# Mutating a nanobody against a Methanosarcinaceae tetratricopeptide repeat protein

The starting design is a 119-residue nanobody (VHH) with no reliably predicted position on its target, a tetratricopeptide repeat protein from Methanosarcinaceae. All structures and binding effects here are computed estimates that only experiments could confirm.

Target sequence: MGFLDSLFKKKVEGKTAEEWYALGVRENDPEKKIEYFDKVLKLKPDFAGVWNLRGLEFVVLKRYEEAIASFDKALEIRPVYPEAKYNKEDAETELRKIKASEAKAGEKGEEGTVERKET

Starting design: QLQLVESGGGLVQAGGSLRLSCTASGRGYYMGWFRQGPGKEREFVALIRWSSGKTYYADSVKGRFTISRDNAKNTLYLQMNSLKSEDTAVYYCAATDPYFSGGDNNYYWGKGTRVTVSS

The two are predicted to dock like this:
Amino acid sequence: MGFLDSLFKKKVEGKTAEEWYALGVRENDPEKKIEYFDKVLKLKPDFAGVWNLRGLEFVVLKRYEEAIASFDKALEIRPVYPEAKYNKEDAETELRKIKASEAKAGEKGEEGTVERKET
Amino acid sequence: QLQLVESGGGLVQAGGSLRLSCTASGRGYYMGWFRQGPGKEREFVALIRWSSGKTYYADSVKGRFTISRDNAKNTLYLQMNSLKSEDTAVYYCAATDPYFSGGDNNYYWGKGTRVTVSS
């Protein structure tokens, strides 16, 4: 029961999940946000909302494969989660654009610099 | 506490149109519409990301329904065209903010407005 768990709250690096969450919310740097959210998820791996937040920060960083993996975790935990579903679809769209551009360059047989598109 | 009030429901013949409104006392990061038909689970209909205005739709309503907003009035709309009997449901306005939604199901919901589509 969650009541008994609150009496013996688990910590990582001296903080509870709630304390790490608060740090993640206040932080402005996407990479640091992800670091703090990962500590929340170490303590509460079934926290779908934090998986979604993690994915959103990876979108800001244009790390779409990692964003999609995070949204997938959110959707595994909470299957009816429209914002996570559409965040994933948007990230998938951006990833497909990148892969299509890379495949086209490779098929023409030229060693070209792959240029990432903004999102 | 965010409060949401729906209006505009009613009885309409198949093929007809209806416009739902949702007046909010504030706004969430995402706002949208869900519906619950007789004997069915509540299902997603449409979503708008308030900051960007980007819209998302369930496949069953794409091309027929349009979600929109009026920032000045804190009002969300759902324009429903080409209505089908399958659209008969109680329609709920919903709002959430990823940072506010602390891990569980933190949607704010209106009381719902009934739409009945008769053939």
């Amino acid at each position: 029961m969650g009541f008994l768990d609150s009496l013996f709250k688990k910590k990582v690096e001296g903080k509870t999940a709630e304390e790490w969450y608060a740090l993640g919310v206040r932080e402005n740097d996407p990479e640091k946000k992800i670091e703090y959210f990962d500590k929340v998820l170490k303590l509460k791996p079934d926290f779908a909302g934090v998986w979604n937040l993690r994915g959103l920060e990876f979108v800001v960083l244009k790390r779409y494969e990692e964003a999609i993996a995070s949204f997938d975790k959110a959707l595994e935990i909470r299957p009816v989660y429209p914002e996570a579903k559409y965040n994933k679809e948007d990230a998938e769209t951006e990833l497909r654009k990148i892969k299509a551009s890379e495949a086209k360059a490779g098929e023409k047989g030229e060693e070209g610099t792959v240029e990432r598109k903004e999102t | 506490q965010l409060q949401l009030v729906e209006s505009g429901g009613g009885l309409v013949q198949a093929g007809g149109s209806l416009r739902l409104s949702c007046t909010a006392s504030g706004r969430g990061y995402y706002m949208g519409w869900f519906r619950q038909g007789p004997g069915k689970e509540r299902e997603f209909v449409a979503l708008i990301r308030w900051s960007s205005g980007k819209t998302y739709y369930a496949d069953s309503v794409k091309g027929r329904f349009t979600i929109s907003r009026d920032n000045a009035k804190n009002t969300l709309y759902l324009q429903m065209n080409s209505l089908k009997s399958e659209d008969t449901a109680v329609y709920y306005c919903a709002a959430t903010d990823p940072y506010f939604s602390g891990g569980d199901n933190n949607y704010y919901w209106g009381k719902g407005t009934r739409v009945t589509v008769s053939s």

Numbering runs sequentially along each chain, without an antibody scheme. Each mutant is built on the current lead, initially the starting design, and all mutations are in the binder.

## 1. Tyr30Arg, Tyr99Val and Gly102Glu

Tyr30Arg, Tyr99Val and Gly102Glu together score below the starting design. CDR1 trades a ring for a positive charge, while CDR3 loses a ring and gains an acid. Neither design is placed reliably, so contacts cannot explain the drop.

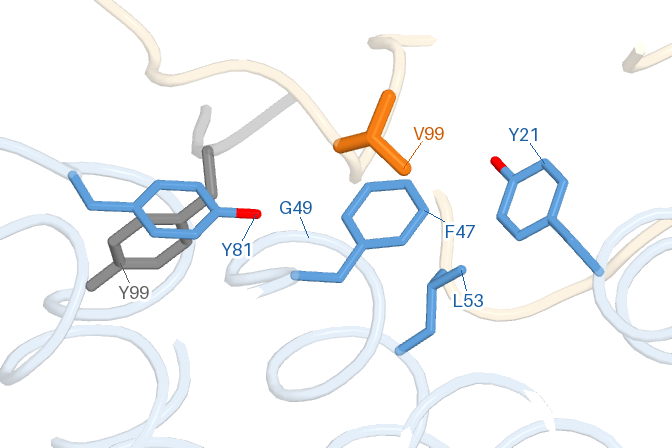
Tyr99Val near target Tyr21, Phe47 and Leu53, with the old binder laid onto the new pose (old side chain gray, new one orange, target residues blue). In every panel, a dashed line is a polar contact in that particular model; the discussion ignores those that don't recur across predictions.

## 2. Thr96Val, Tyr99Ser and Asn105Ser

The mutant carrying Thr96Val, Tyr99Ser and Asn105Ser also scores below the current lead. CDR3 loses a hydroxyl at its base, and two side chains shrink to serine. The pose stays uncertain, leaving the cause open.

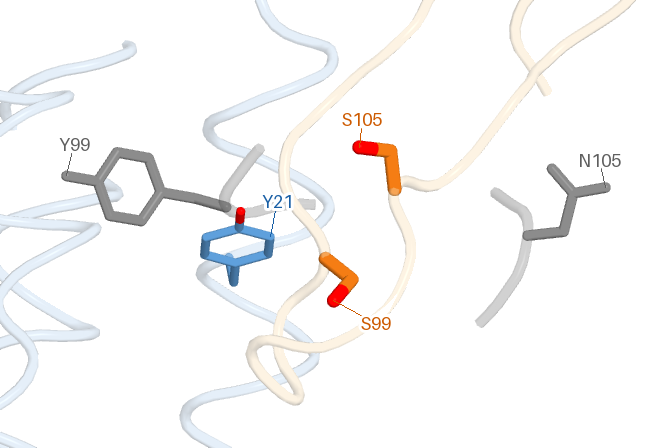
Tyr99Ser and Asn105Ser with target Tyr21, the old binder overlaid on the new pose.

## 3. Tyr107Met

Tyr107Met scores below the current lead. A flexible thioether replaces a ring and its hydroxyl late in CDR3, but no dependable contacts show which difference matters.

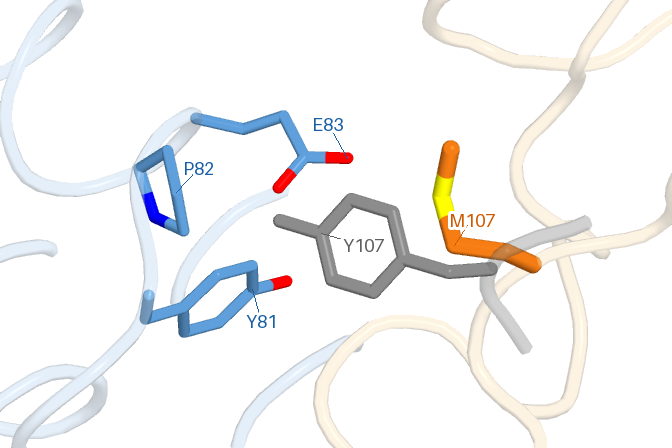
Tyr107Met beside target Tyr81, Pro82 and Glu83.

## 4. Asp97Asn, Tyr99Ser and Asp104Tyr

With Asp97Asn, Tyr99Ser and Asp104Tyr, the design scores below the current lead. CDR3 gives up both of its acids, loses one ring and gains another. Placement remains unresolved, and the effects cannot be separated.

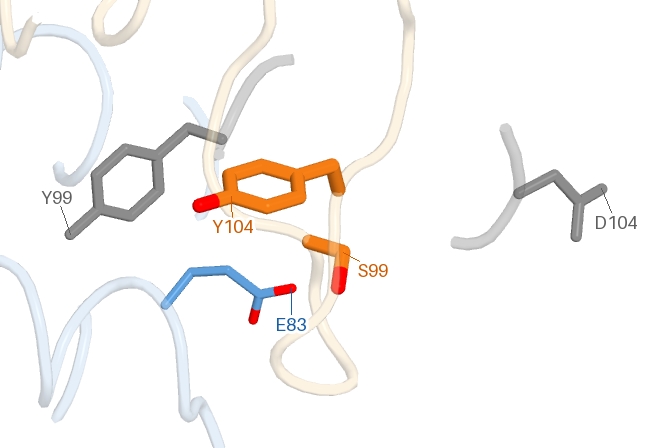
Tyr99Ser and Asp104Tyr with target Glu83, the old binder overlaid on the new pose.

## 5. Leu47Lys

Leu47Lys, in the framework just before CDR2, scores below the current lead. Nanobodies often use this face for binding, so a charge may spoil a useful nonpolar surface, though there is no trustworthy pose to confirm it.

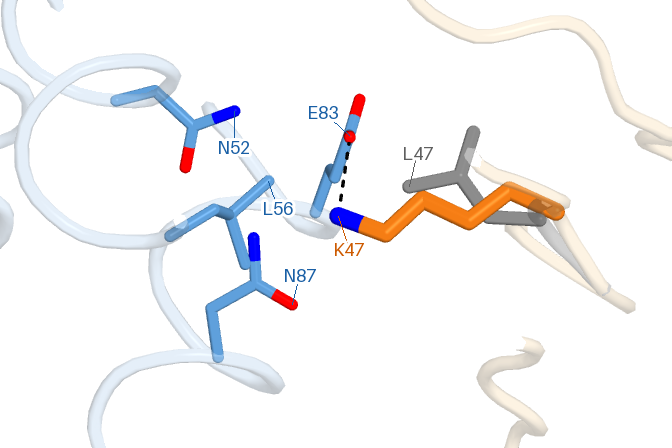
Leu47Lys among target Asn52, Leu56, Glu83 and Asn87, the old binder overlaid on the new pose.

## 6. Thr96Val

On its own, Thr96Val scores below the current lead. Valine keeps threonine's branched shape but has a methyl in place of the hydroxyl. This suggests that the hydroxyl is useful, although neither model establishes a partner for it.

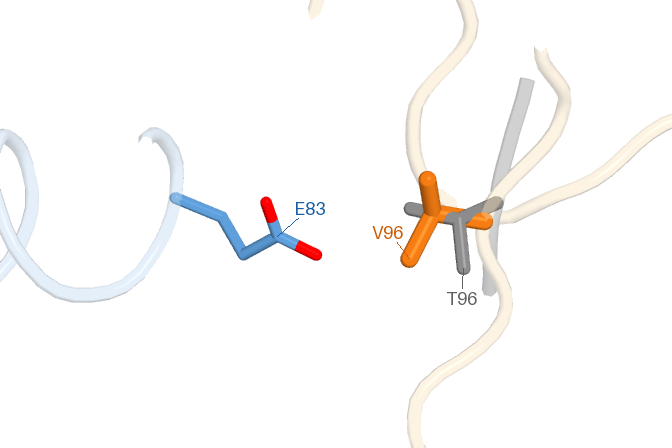
Thr96Val beside target Glu83.

## 7. Tyr99Ser, Phe100Ser and Gly103Leu

Combining Tyr99Ser, Phe100Ser and Gly103Leu gives a mutant that scores below the current lead. CDR3 loses two neighboring rings and a flexible glycine. With the binder still unplaced, lost packing cannot be told apart from altered loop shape.

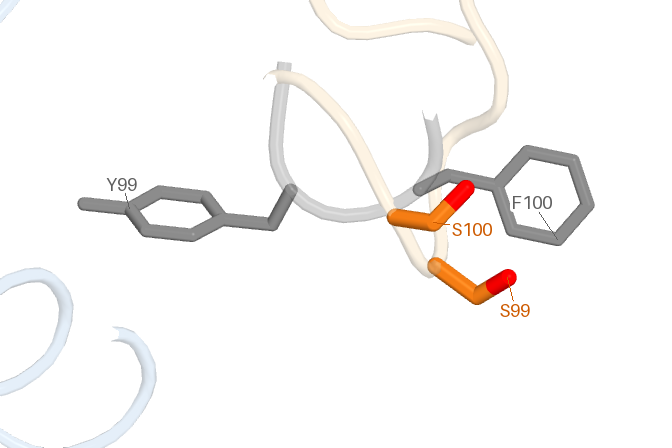
Tyr99Ser and Phe100Ser, the old binder overlaid on the new pose, with no target residue near enough to draw.

## 8. Ser52Asp, Thr96Ile and Tyr99Thr

Ser52Asp, Thr96Ile and Tyr99Thr score below the starting design, which remains the current lead. CDR2 gains an acid, position 96 loses its hydroxyl and position 99 its ring. The poses are too uncertain to supply a reason.

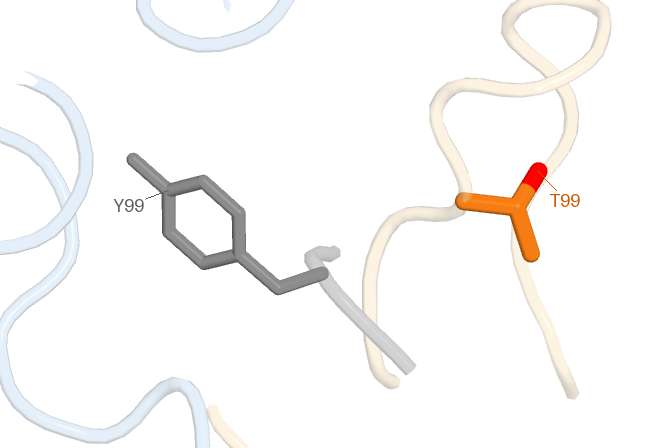
Tyr99Thr, the old binder overlaid on the new pose, with no target residue in drawing range.

## 9. Asn105Asp

Asn105Asp scores about level with the current lead and is not kept. An acid replaces a similarly sized amide in CDR3, and the binder still finds no definite position.

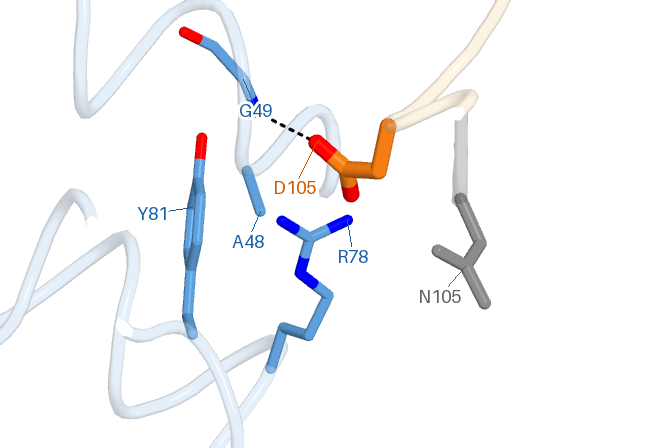
Asn105Asp with target Ala48, Gly49, Arg78 and Tyr81.

## 10. Tyr30Phe

Tyr30Phe scores above the starting design and becomes the current lead. The binder now has a credible pose, in which Phe30 of CDR1 rests against target Glu83 and Asn87.

The mutation removes only a hydroxyl. The bare ring may fit against this target helix more easily, with no polar tip to accommodate. This is an inference, since Tyr30 has no reliable contacts for comparison.

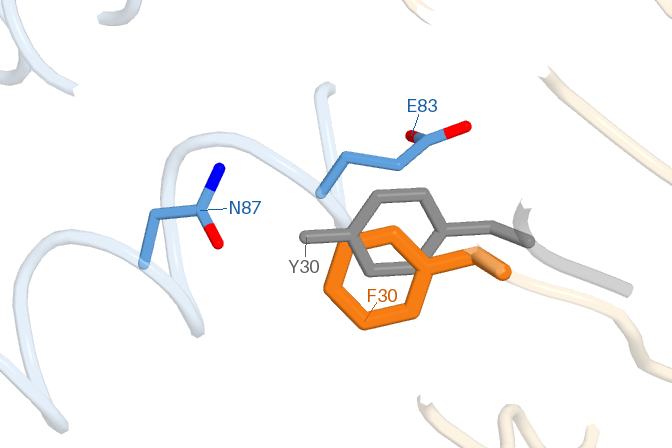
Tyr30Phe beside target Glu83 and Asn87.

## 11. Thr96Ser

Thr96Ser scores roughly even with the current lead and is not carried forward. Both side chains only graze target Glu83. Elsewhere, the backbone of binder Gly103 gains a hydrogen bond to target Tyr21, and binder Asn105 gains packing and a hydrogen bond with target Tyr81, without a net benefit. Serine is tolerated where valine, on the earlier lead, is not, which suggests that the hydroxyl matters more than the branching.

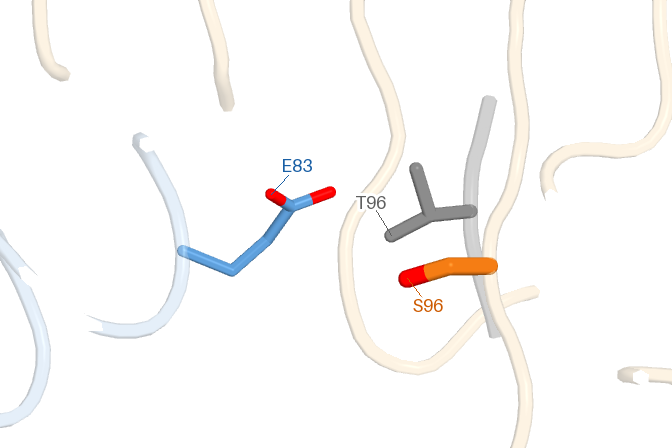
Thr96Ser beside target Glu83.

## 12. Tyr99Arg, Ser101Ile and Tyr107Leu

The mutant with Tyr99Arg, Ser101Ile and Tyr107Leu scores far below the current lead. In the lead, binder Tyr99 lies against target Val25 and Leu53 and makes a backbone hydrogen bond to target Tyr21. Binder Ser101 brushes that same tyrosine, and binder Tyr107 hydrogen-bonds to target Glu83.

The mutant loses its defined pose. Arginine plausibly suits the nonpolar patch poorly, and leucine's side chain cannot bond to the glutamate, but no mutation can be singled out.

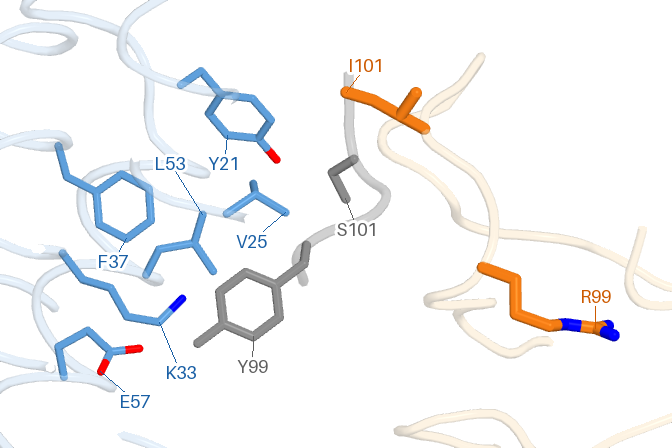
Ser101Ile and Tyr99Arg near target Tyr21, Val25, Lys33 and Leu53, the mutant overlaid on the earlier design's pose.

## 13. Asp104Gly, Asn105Met and Tyr107Ala

Asp104Gly, Asn105Met and Tyr107Ala jointly score below the current lead. Beforehand, binder Asp104 skims target Ala48 and Arg78, binder Asn105 has no consistent partner, and binder Tyr107 bonds to target Glu83. Afterward the pose is uncertain. Losing that hydrogen bond may contribute, as may a loop loosened by another glycine.

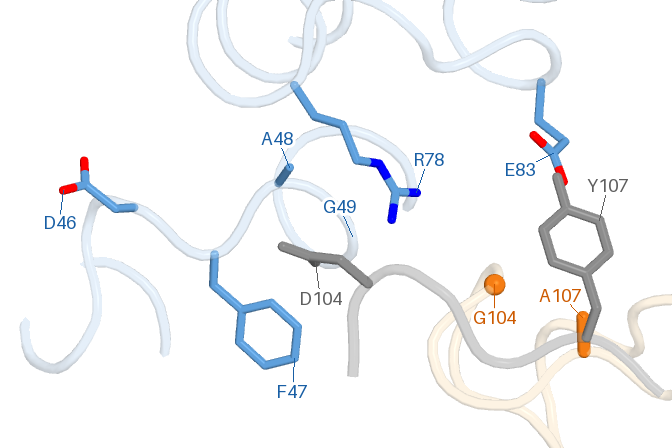
Asp104Gly and Tyr107Ala near target Ala48, Arg78 and Glu83, the mutant overlaid on the earlier design's pose.

## 14. Tyr99Trp, Gly102Tyr and Asp104Asn

With Tyr99Trp, Gly102Tyr and Asp104Asn, the design scores below the current lead. The lead's Tyr99 sits on target Val25 and Leu53, its Gly102 just reaches target Phe47, and its Asp104 lightly meets target Ala48 and Arg78. The mutant cannot be placed with confidence. Two bulkier residues may crowd the interface, or the lost charge near the arginine may matter.

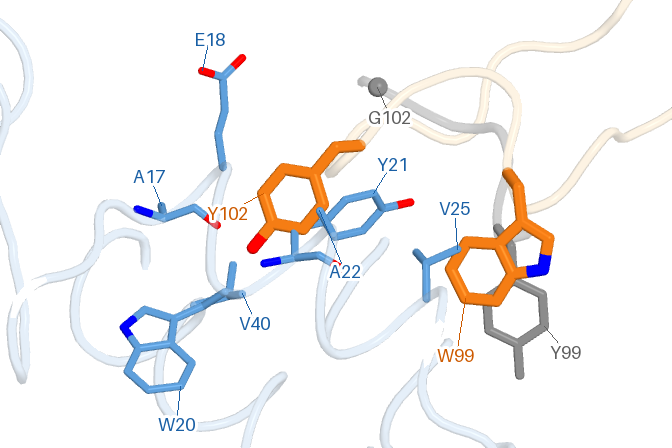
Tyr99Trp and Gly102Tyr near target Trp20, Tyr21 and Val25, the mutant overlaid on the earlier design's pose.

## 15. Tyr56His

Tyr56His, at the end of CDR2, scores below the current lead. Binder Tyr56 packs against target Tyr86 and Asp90 and hydrogen-bonds to the aspartate, whereas the histidine mutant has no settled pose. The smaller, more polar ring probably cannot supply both the packing and the reach.

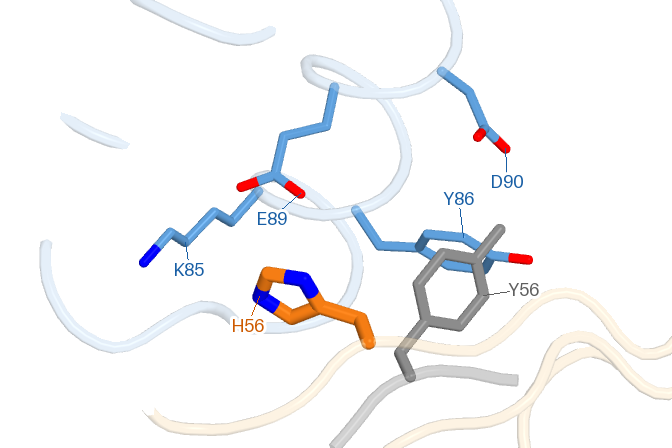
Tyr56His with target Lys85, Tyr86, Glu89 and Asp90.

## 16. Thr55Ala, Phe100Ile and Tyr107Arg

Thr55Ala, Phe100Ile and Tyr107Arg together score far above the current lead, and all three are carried forward with Tyr30Phe. At binder position 107, a hydrogen bond to target Glu83 becomes a salt bridge. Binder Ile100 lightly touches target Tyr21, where Phe100 has no persistent contact. Binder position 55 has no regular partner before or after.

Elsewhere, binder Thr96 now packs against and hydrogen-bonds to target Glu83, and binder Tyr29 gains a hydrogen bond to target Asn52. Binder Phe30 loses its packing on target Asn87. Pairing a positive side chain with the glutamate is a plausible source of the gain, but the arginine is not tested alone, so the credit belongs to the set.

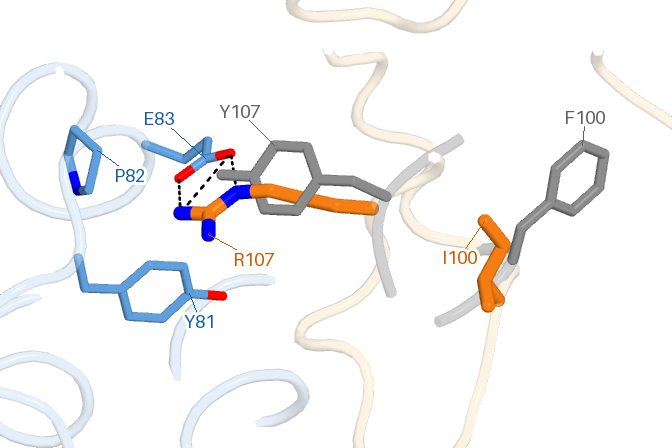
Tyr107Arg and Phe100Ile, with target Tyr81, Pro82 and Glu83.

## 17. Tyr56Ile

The Tyr56Ile mutant scores below the current lead. Isoleucine keeps contact with target Tyr86 and reaches target Pro82, but gives up tyrosine's packing and hydrogen bond with target Asp90.

The surrounding interface shifts too. Binder Phe30, Arg49 and Ser52 gain contacts with target Tyr86 as binder Phe44 loses its own, and binder Tyr29 loses its contacts with target Asn52 and Leu56. Taken with the histidine result, this suggests that position 56 benefits from a ring tipped with a hydroxyl.

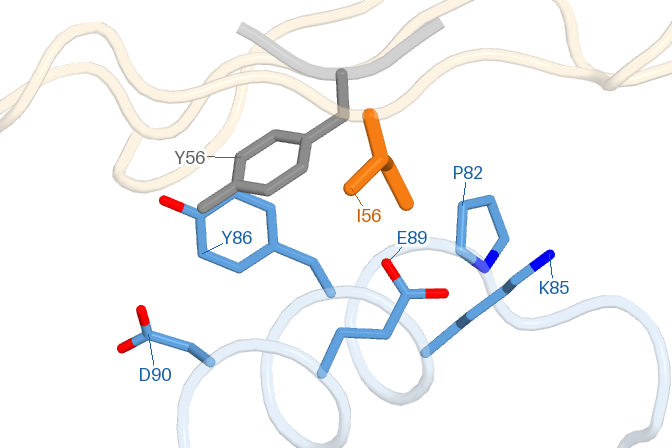
Tyr56Ile with target Pro82, Tyr86 and Asp90.

## 18. Asn105Ile

Asn105Ile scores above the current lead and is kept. Binder Asn105 packs against target Arg78 alone, while isoleucine holds that contact and adds target Tyr81. A branched hydrocarbon probably suits the ring and the arginine's aliphatic stem better than an amide does. On earlier leads, aspartate here makes little difference, and nonpolar methionine comes with other mutations that obscure its effect.

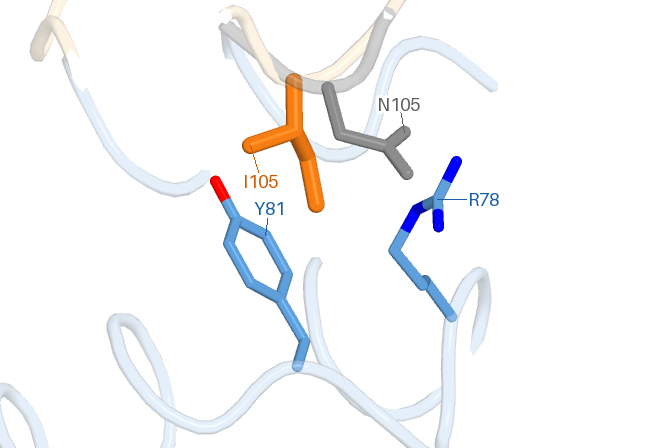
Asn105Ile beside target Arg78 and Tyr81.

## The final design

Mutant 18 is the best design overall. It carries Tyr30Phe, Thr55Ala, Phe100Ile, Asn105Ile and Tyr107Arg, scores far above the start, and has a confidently predicted interface.

Final sequence: QLQLVESGGGLVQAGGSLRLSCTASGRGYFMGWFRQGPGKEREFVALIRWSSGKAYYADSVKGRFTISRDNAKNTLYLQMNSLKSEDTAVYYCAATDPYISGGDINRYWGKGTRVTVSS

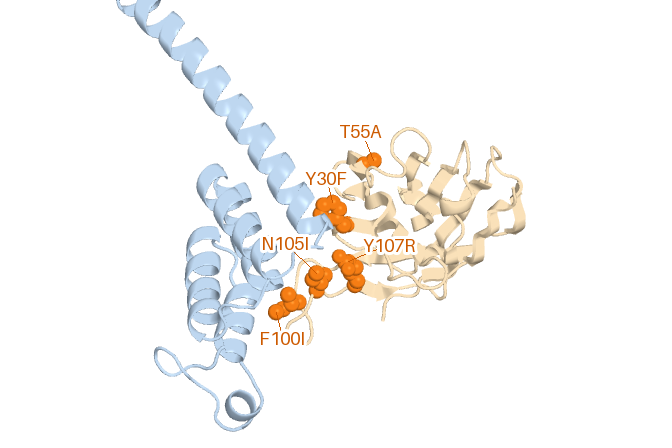
The whole final complex, with the target pale blue, the binder pale orange and the side chains that differ from the start as orange spheres.

## What this target wants from a binder

The predictions favor positive charges and hydroxyls facing two target acids. Target Glu83 takes a salt bridge from binder Arg107 and a hydrogen bond from binder Thr96, with the binder's Phe30 and Leu47 packed alongside. Target Asp90 pairs with binder Arg49 and Lys54 and hydrogen-bonds to binder Tyr56, which also lies against target Tyr86. With the charges reversed, binder Asp104 pairs with target Arg78.

Around these pairs, the models favor aromatic and branched nonpolar side chains. Binder Tyr99 covers target Val25 and Leu53, binder Ile100 meets target Tyr21, Phe47 and Gly49, and binder Ile105 lies on target Arg78 and Tyr81. The binder's framework residues Phe34, Phe44 and Leu47 gather around target Pro82, while its Tyr29 engages target Asn52 and Leu56. Binder positions 29, 34, 44, 49 and 54 are never mutated, so their roles rest on modelled contacts alone.

The predictions disfavor lysine at binder position 47, histidine or isoleucine at 56, valine at 96 and methionine at 107, and they prefer phenylalanine to tyrosine at 30. They also lean toward keeping binder Tyr99: every mutant that replaces it scores below its lead, though always with other mutations present.